Single edits to a minibinder against an acylphosphatase

The target was an acylphosphatase from Alphaproteobacteria. Its site took in helical surface along with neighbouring loops and strand residues.

Target sequence: MAVTETVRISFTGRFVPPSFLDFVDRRAARLDLDVSITSADPARVAVEVSGQPDLIDAFEMACSLGPLDCIVLDCNRAIVHTGRMENGHR

Starting minibinder, 90 residues: SIEEAVDLIEQFIRAFMEGDAVEYERQKDKAAAALRSEFGFSYSTIRNILRGLILKGVSQRAKEGKPEEEILRIIRAQARKDIEEAIAAQ

A model of the two together, with the target as the first chain:
């Protein structure tokens, strides 16, 4: 009975967006996480990531260090709806 | 051991400062894995240690005229201190 979460993570710093997005995609794939890029520019990258909570923590750790050509100065989790798999009675 | 983890962290920071992207990625993963397996640190603790040392390296490098080997000695001392404090807190 696996628990999955969806969180939004925002990274601020100095980015080369193609490099950082490639890094994000590679790490998410390696950790079996679903990731969606919600925004990206040289100062900020925001993603939505879903999967096992411990693996999301590992993903955030790796992305907070990022690839060599990006400097991550800060990261924050934003609350995304963590509702259960509600399929409420109409 | 602490000495082995500090050695790996030195190689991680050296790869960062020398701009070796392949070695940076490899050494980042090795240092994080060592901190996890040898001391049982959480990913949050590992992130804080490694990111803090990257930022310290950036700060030291911004002071031009400081030799790389002096920066690395400073980083090793800080890494040992950070690891010892994290062990004591756990």
């Amino acid at each position: 009975m696996a628990v999955t979460e969806t969180v939004r993570i925002s990274f601020t710093g100095r980015f080369v967006p193609p490099s950082f997005l490639d890094f994000v995609d590679r790490r998410a794939a390696r950790l079996d996480l679903d990731v969606s890029i919600t925004s990206a520019d040289p100062a900020r990258v925001a993603v939505e990531v879903s999967g096992q909570p411990d693996l999301i923590d590992a993903f955030e750790m790796a992305c907070s260090l990022g690839p060599l050509d990006c400097i991550v100065l800060d990261c924050n989790r934003a609350i995304v709806h963590t509702g259960r798999m509600e399929n409420g009675h109409r | 051991s602490i000495e082995e983890a500090v050695d790996l962290i030195e190689q991680f920071i050296r790869a960062f400062m020398e701009g070796d992207a392949v070695e940076y990625e490899r050494q980042k993963d090795k240092a994080a894995a060592a901190l996890r397996s040898e001391f049982g640190f959480s990913y949050s603790t590992i992130r804080n240690i490694l990111r803090g040392l990257i930022l310290k390296g950036v700060s030291q490098r911004a002071k031009e005229g400081k030799p790389e080997e002096e920066i690395l000695r400073i980083i090793r001392a800080q890494a040992r201190k950070d690891i010892e404090e994290a062990i004591a807190a756990q």

Structures and outcomes alike were computed rather than measured, with each edit's effect inferred from the predicted interface. Each round made one edit to the baseline, the best design up to that point. The starting design could not be placed on the target with confidence.

In round 1, Y24V in the binder's second helix was predicted to be unfavorable for binding. It traded a large aromatic side chain for a small branched one, but neither design had a reliable placement, so contacts could not explain the result.

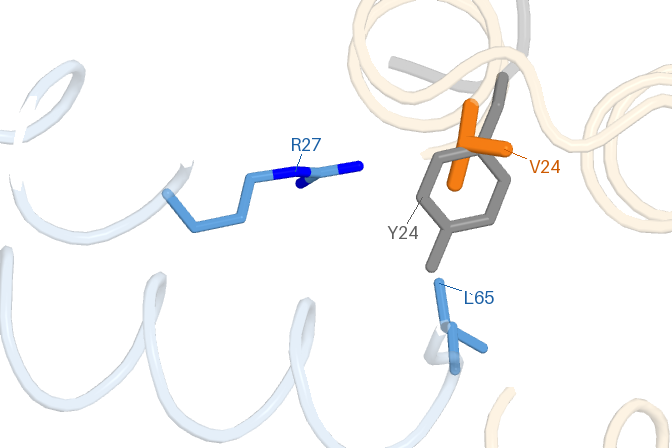
Y24V near target Arg27 and Leu65, with the old binder laid onto the new pose, the old side chain gray, the new one orange and target residues blue. Throughout, dashed lines are the polar contacts of just the one model drawn; some don't hold up in repeat predictions, and the text doesn't count them.

Round 2 computed weaker binding for L50P, in the third helix. The binding mode remained uncertain. Proline lacks the backbone hydrogen that helical bonding needs, so it may have disturbed the helix itself.

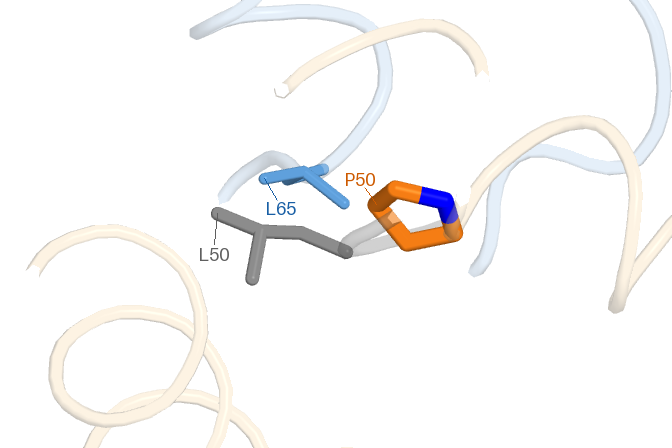
L50P beside target Leu65.

When Y43E was introduced into the third helix in round 3, predicted binding declined. An aromatic ring gave way to a negative charge, again with no dependable complex from which to read a cause.

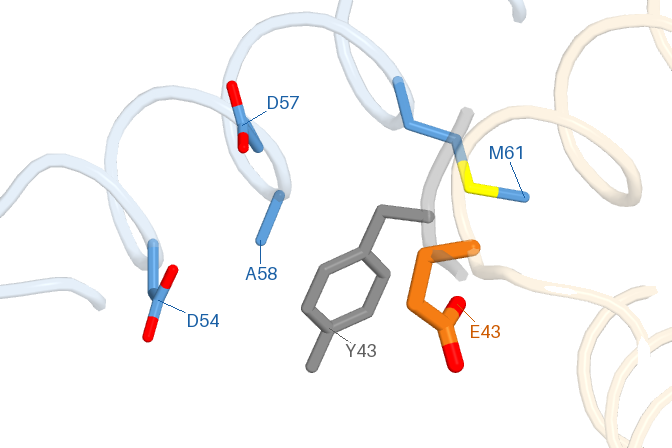
Y43E with target Asp54, Asp57, Ala58 and Met61.

In round 4, the binder bearing K28M was predicted to engage the target far more tightly, and it became the baseline. The complex now had a well-defined arrangement, with the methionine in the second helix resting against target Phe23, Ala62 and Leu65. A flexible, uncharged side chain probably suited this hydrophobic patch, where burying lysine's charge would be costly.

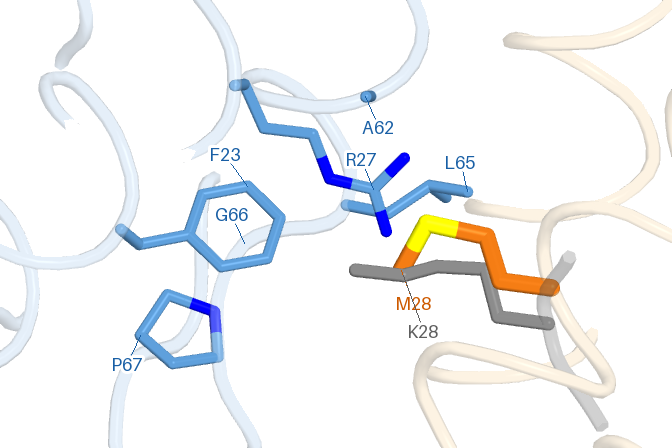
K28M among target Phe23, Arg27, Ala62 and Leu65.

R51L, in round 5, was unfavorable for predicted binding. From the third helix, the arginine had only grazed target Ser64, Leu65 and the stretch from Val72 to Cys75, whereas leucine settled against Leu65. That added hydrophobic contact apparently did not make up for losing arginine's reach or polarity.

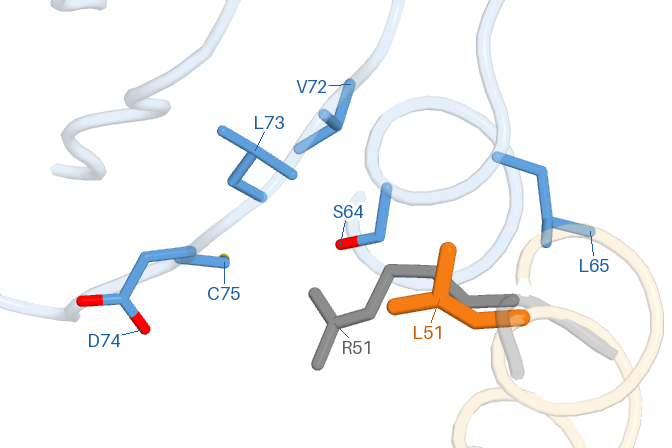
R51L with target Ser64, Leu65 and Val72 through Cys75.

For E25K in round 6, the computed result was much weaker binding. The glutamate, in the second helix, had lain against target Phe23 and formed salt bridges with Arg26 and Arg27. With lysine, the binder could no longer be placed reliably. This baseline may have depended on those bridges and been unable to tolerate a positive charge facing the arginines.

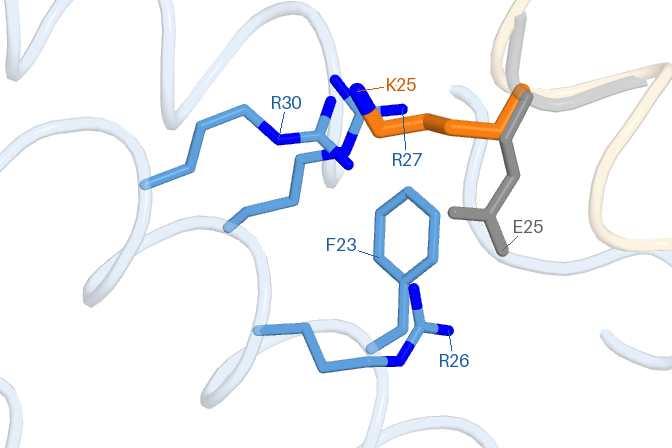
E25K laid onto the earlier design's pose, near target Phe23, Arg26, Arg27 and Arg30.

When M28Q was introduced in round 7, predicted binding fell sharply. Glutamine kept contact with target Leu65 and hydrogen bonded to Arg27 and the Gly66 backbone, but gave up Phe23 and Ala62. Binder Ile46 also lost target Met61. As with the original lysine, a polar end seemed a poor match for this patch, even when it found bonding partners.

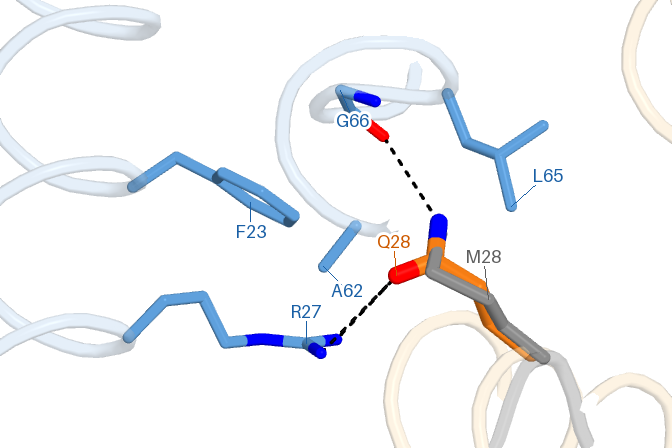
M28Q with target Phe23, Arg27, Ala62, Leu65 and Gly66.

The binder bearing Y24W, in round 8, was modelled as engaging less tightly than the baseline. Tryptophan preserved tyrosine's hydrogen bond to the target Gly66 backbone and its contact with Leu68, but not its contact with Pro67. Elsewhere, binder Arg36 gained a salt bridge with target Asp54, and binder Ile46 lost target Met61. The larger ring may have fitted the loop less well and shifted the binder.

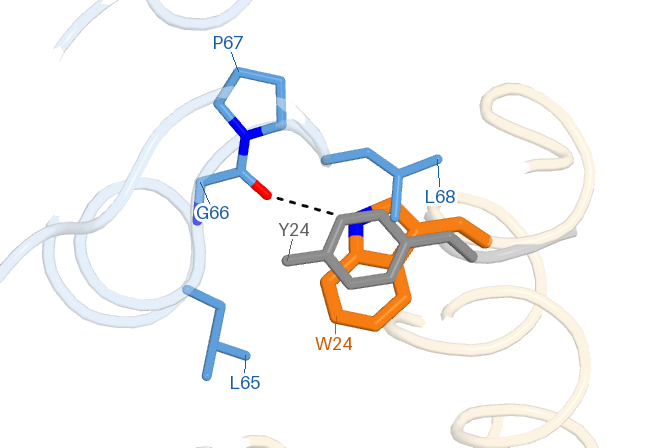
Y24W beside target Leu65, Gly66, Pro67 and Leu68.

In round 9, R47G was predicted to be favorable for binding and was carried forward. The arginine, in the third helix, had formed a salt bridge with target Glu60 and pressed against Met61 and Ser64, while glycine only skimmed Met61, Ser64 and Leu65. Binder Arg51, however, now packed against target Val72. Removing the bulky side chain may have let the helix seat better, outweighing both the lost bridge and glycine's usual cost in a helix.

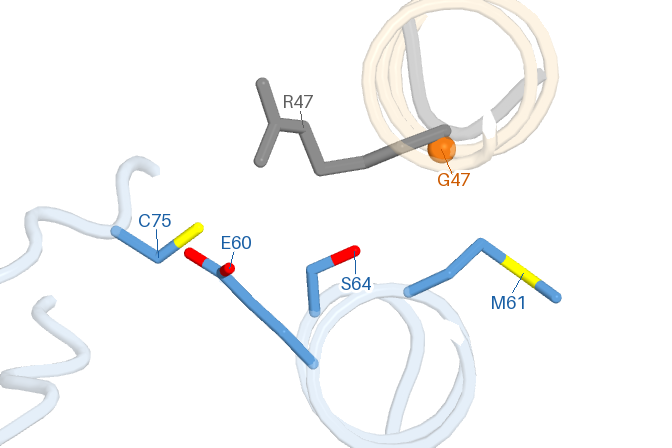
R47G with target Glu60, Met61, Ser64 and Cys75.

Round 10 computed essentially unaltered binding for L55I, so the baseline kept leucine. Both isomers reached target Leu73 from the third helix, suggesting that this contact was insensitive to where the side chain branched.

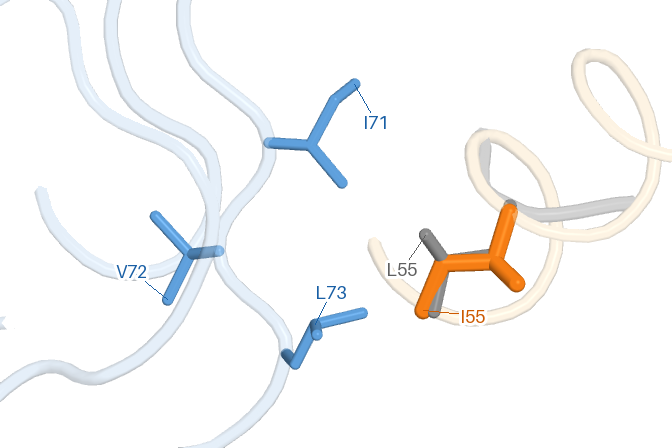
L55I near target Ile71, Val72 and Leu73.

When F16K was introduced into the first helix in round 11, predicted binding improved, and the edit joined the baseline. Phenylalanine had simply leaned on target Leu68. Lysine kept that contact and added a hydrogen bond to the same residue's backbone. Its carbon chain and terminal amine plausibly suited a loop offering both a hydrophobic side chain and an accessible carbonyl.

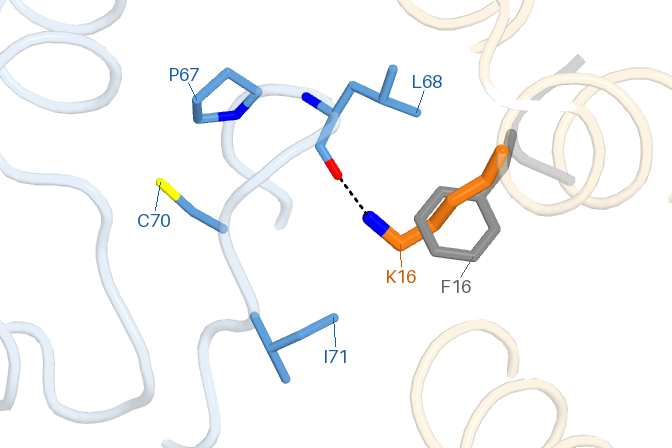
F16K beside target Pro67, Leu68, Cys70 and Ile71.

In round 12, the binder bearing K16R was predicted to engage about as tightly as the baseline, and lysine stayed. Arginine made the same contacts with target Leu68 and also bonded to the Cys70 backbone. Either long hydrogen bond donor appeared sufficient, with no evident benefit from the extra bond.

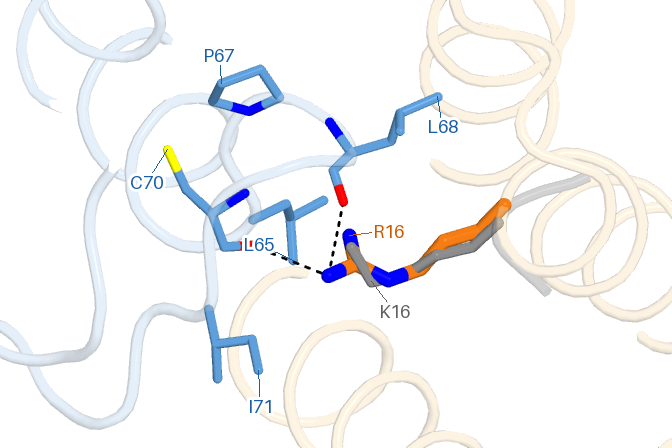
K16R with target Leu65, Pro67, Leu68, Cys70 and Ile71.

E25R, in round 13, was roughly neutral for predicted binding and was not kept. Arginine stayed against target Phe23 without the salt bridges to Arg26 and Arg27. Binder Lys16 gained a hydrogen bond to the target Cys70 backbone, while binder Ala21 lost target Leu68. A positive charge was therefore tolerable here, unlike in round 6. Arginine may have packed better than lysine, or the intervening edits may have made the bridges dispensable, but the comparison could not separate these explanations.

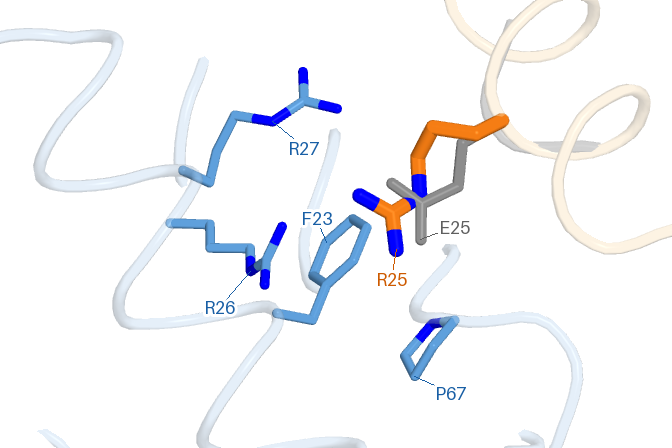
E25R near target Phe23, Arg26, Arg27 and Pro67.

Round 14 repeated R51L on the updated baseline, and computed binding was much weaker. Arginine's packing against target Val72 gave way to glancing contacts with Ser64, Leu65 and Val72, and binder Leu55 lost target Leu73. The penalty may have exceeded that in round 5 because the arginine now helped hold the third helix against this part of the target.

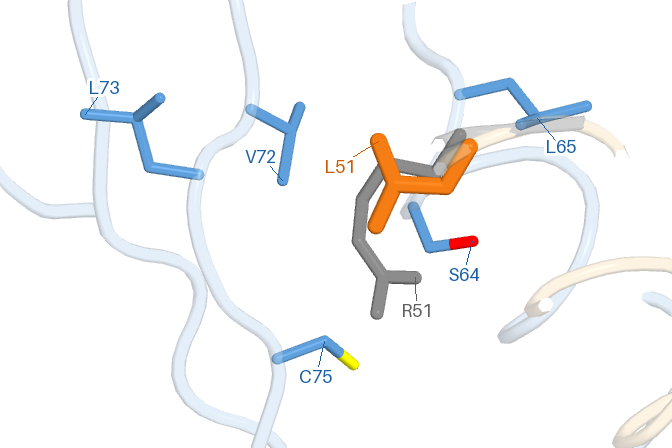
R51L with target Ser64, Leu65, Val72, Leu73 and Cys75.

When I46V was introduced in round 15, predicted binding held about steady, and isoleucine was retained. The shorter valine still reached target Met61 from the third helix, so isoleucine's extra carbon seemed to add little.

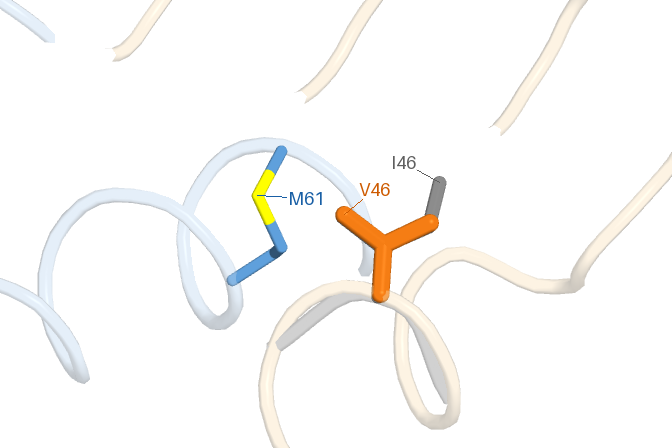
I46V beside target Met61.

The binder bearing I54Y, in round 16, was expected to engage less tightly than the baseline. Isoleucine, in the third helix, had rested on target Leu65, whereas tyrosine lay against Ile71 and hydrogen bonded to the Cys70 backbone. Binder Phe12 picked up target Leu65, but binder Lys16 lost its packing on target Leu68. The larger ring probably rearranged a region that the compact isoleucine already fitted.

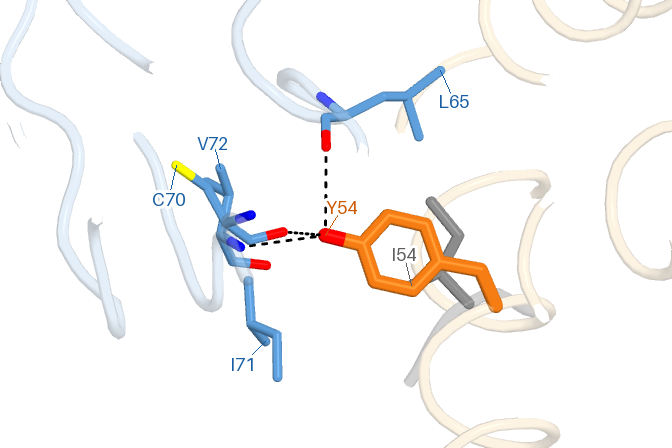
I54Y with target Leu65, Cys70, Ile71 and Val72.

In round 17, G19R was predicted to be about neutral for binding, leaving the baseline unchanged. In this binder loop, glycine had scarcely reached target Leu68, and arginine packed against it. Further coverage may have mattered little because binder Lys16, Ala21 and Tyr24 already met that leucine.

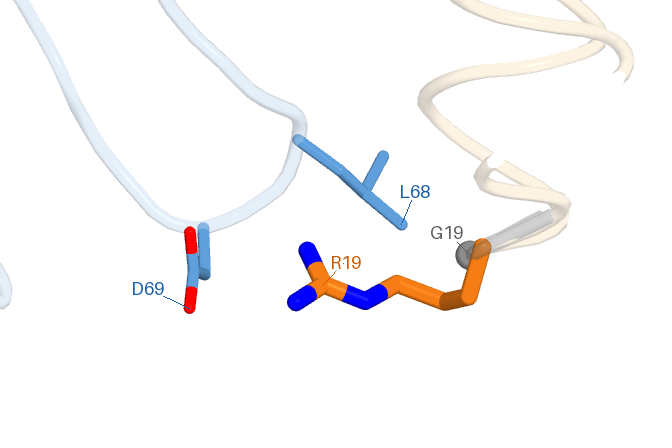
G19R near target Leu68 and Asp69.

The best design overall was K28M+R47G+F16K, which had a confidently modelled interface and far better predicted binding than the start.

Final sequence: SIEEAVDLIEQFIRAKMEGDAVEYERQMDKAAAALRSEFGFSYSTIGNILRGLILKGVSQRAKEGKPEEEILRIIRAQARKDIEEAIAAQ

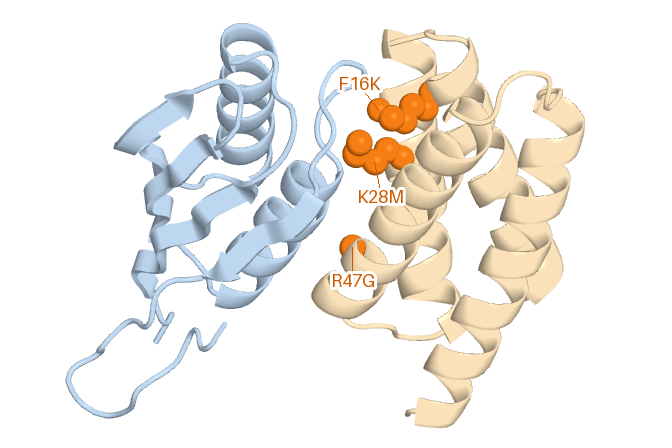
The whole final complex, with the target pale blue, the binder pale orange and the side chains that differ from the start as orange spheres.

Taken together, the predictions favored a hydrophobic centre, above all binder Met28 against target Phe23 and Leu65, where lysine and glutamine fared far worse. Binder Leu50 and Ile54 also covered target Leu65, binder Ala32, Tyr43 and Ile46 met target Met61, and binder Leu55 met target Leu73. Small aliphatic swaps were tolerated at binder positions 46 and 55.

Around that centre, the predictions favored tyrosine at binder position 24 and lysine or arginine at 16, each combining packing with hydrogen bonding to the target's backbone, as well as arginine at 51 and glycine over arginine at 47. Binder Glu25 and Asp29 paired with the target's cluster of Arg26, Arg27 and Arg30, although arginine was acceptable at 25 in a later baseline. The other binder substitutions to avoid, on predicted binding, were valine or tryptophan at 24, lysine at 25, glutamate at 43, proline at 50, leucine at 51 and tyrosine at 54.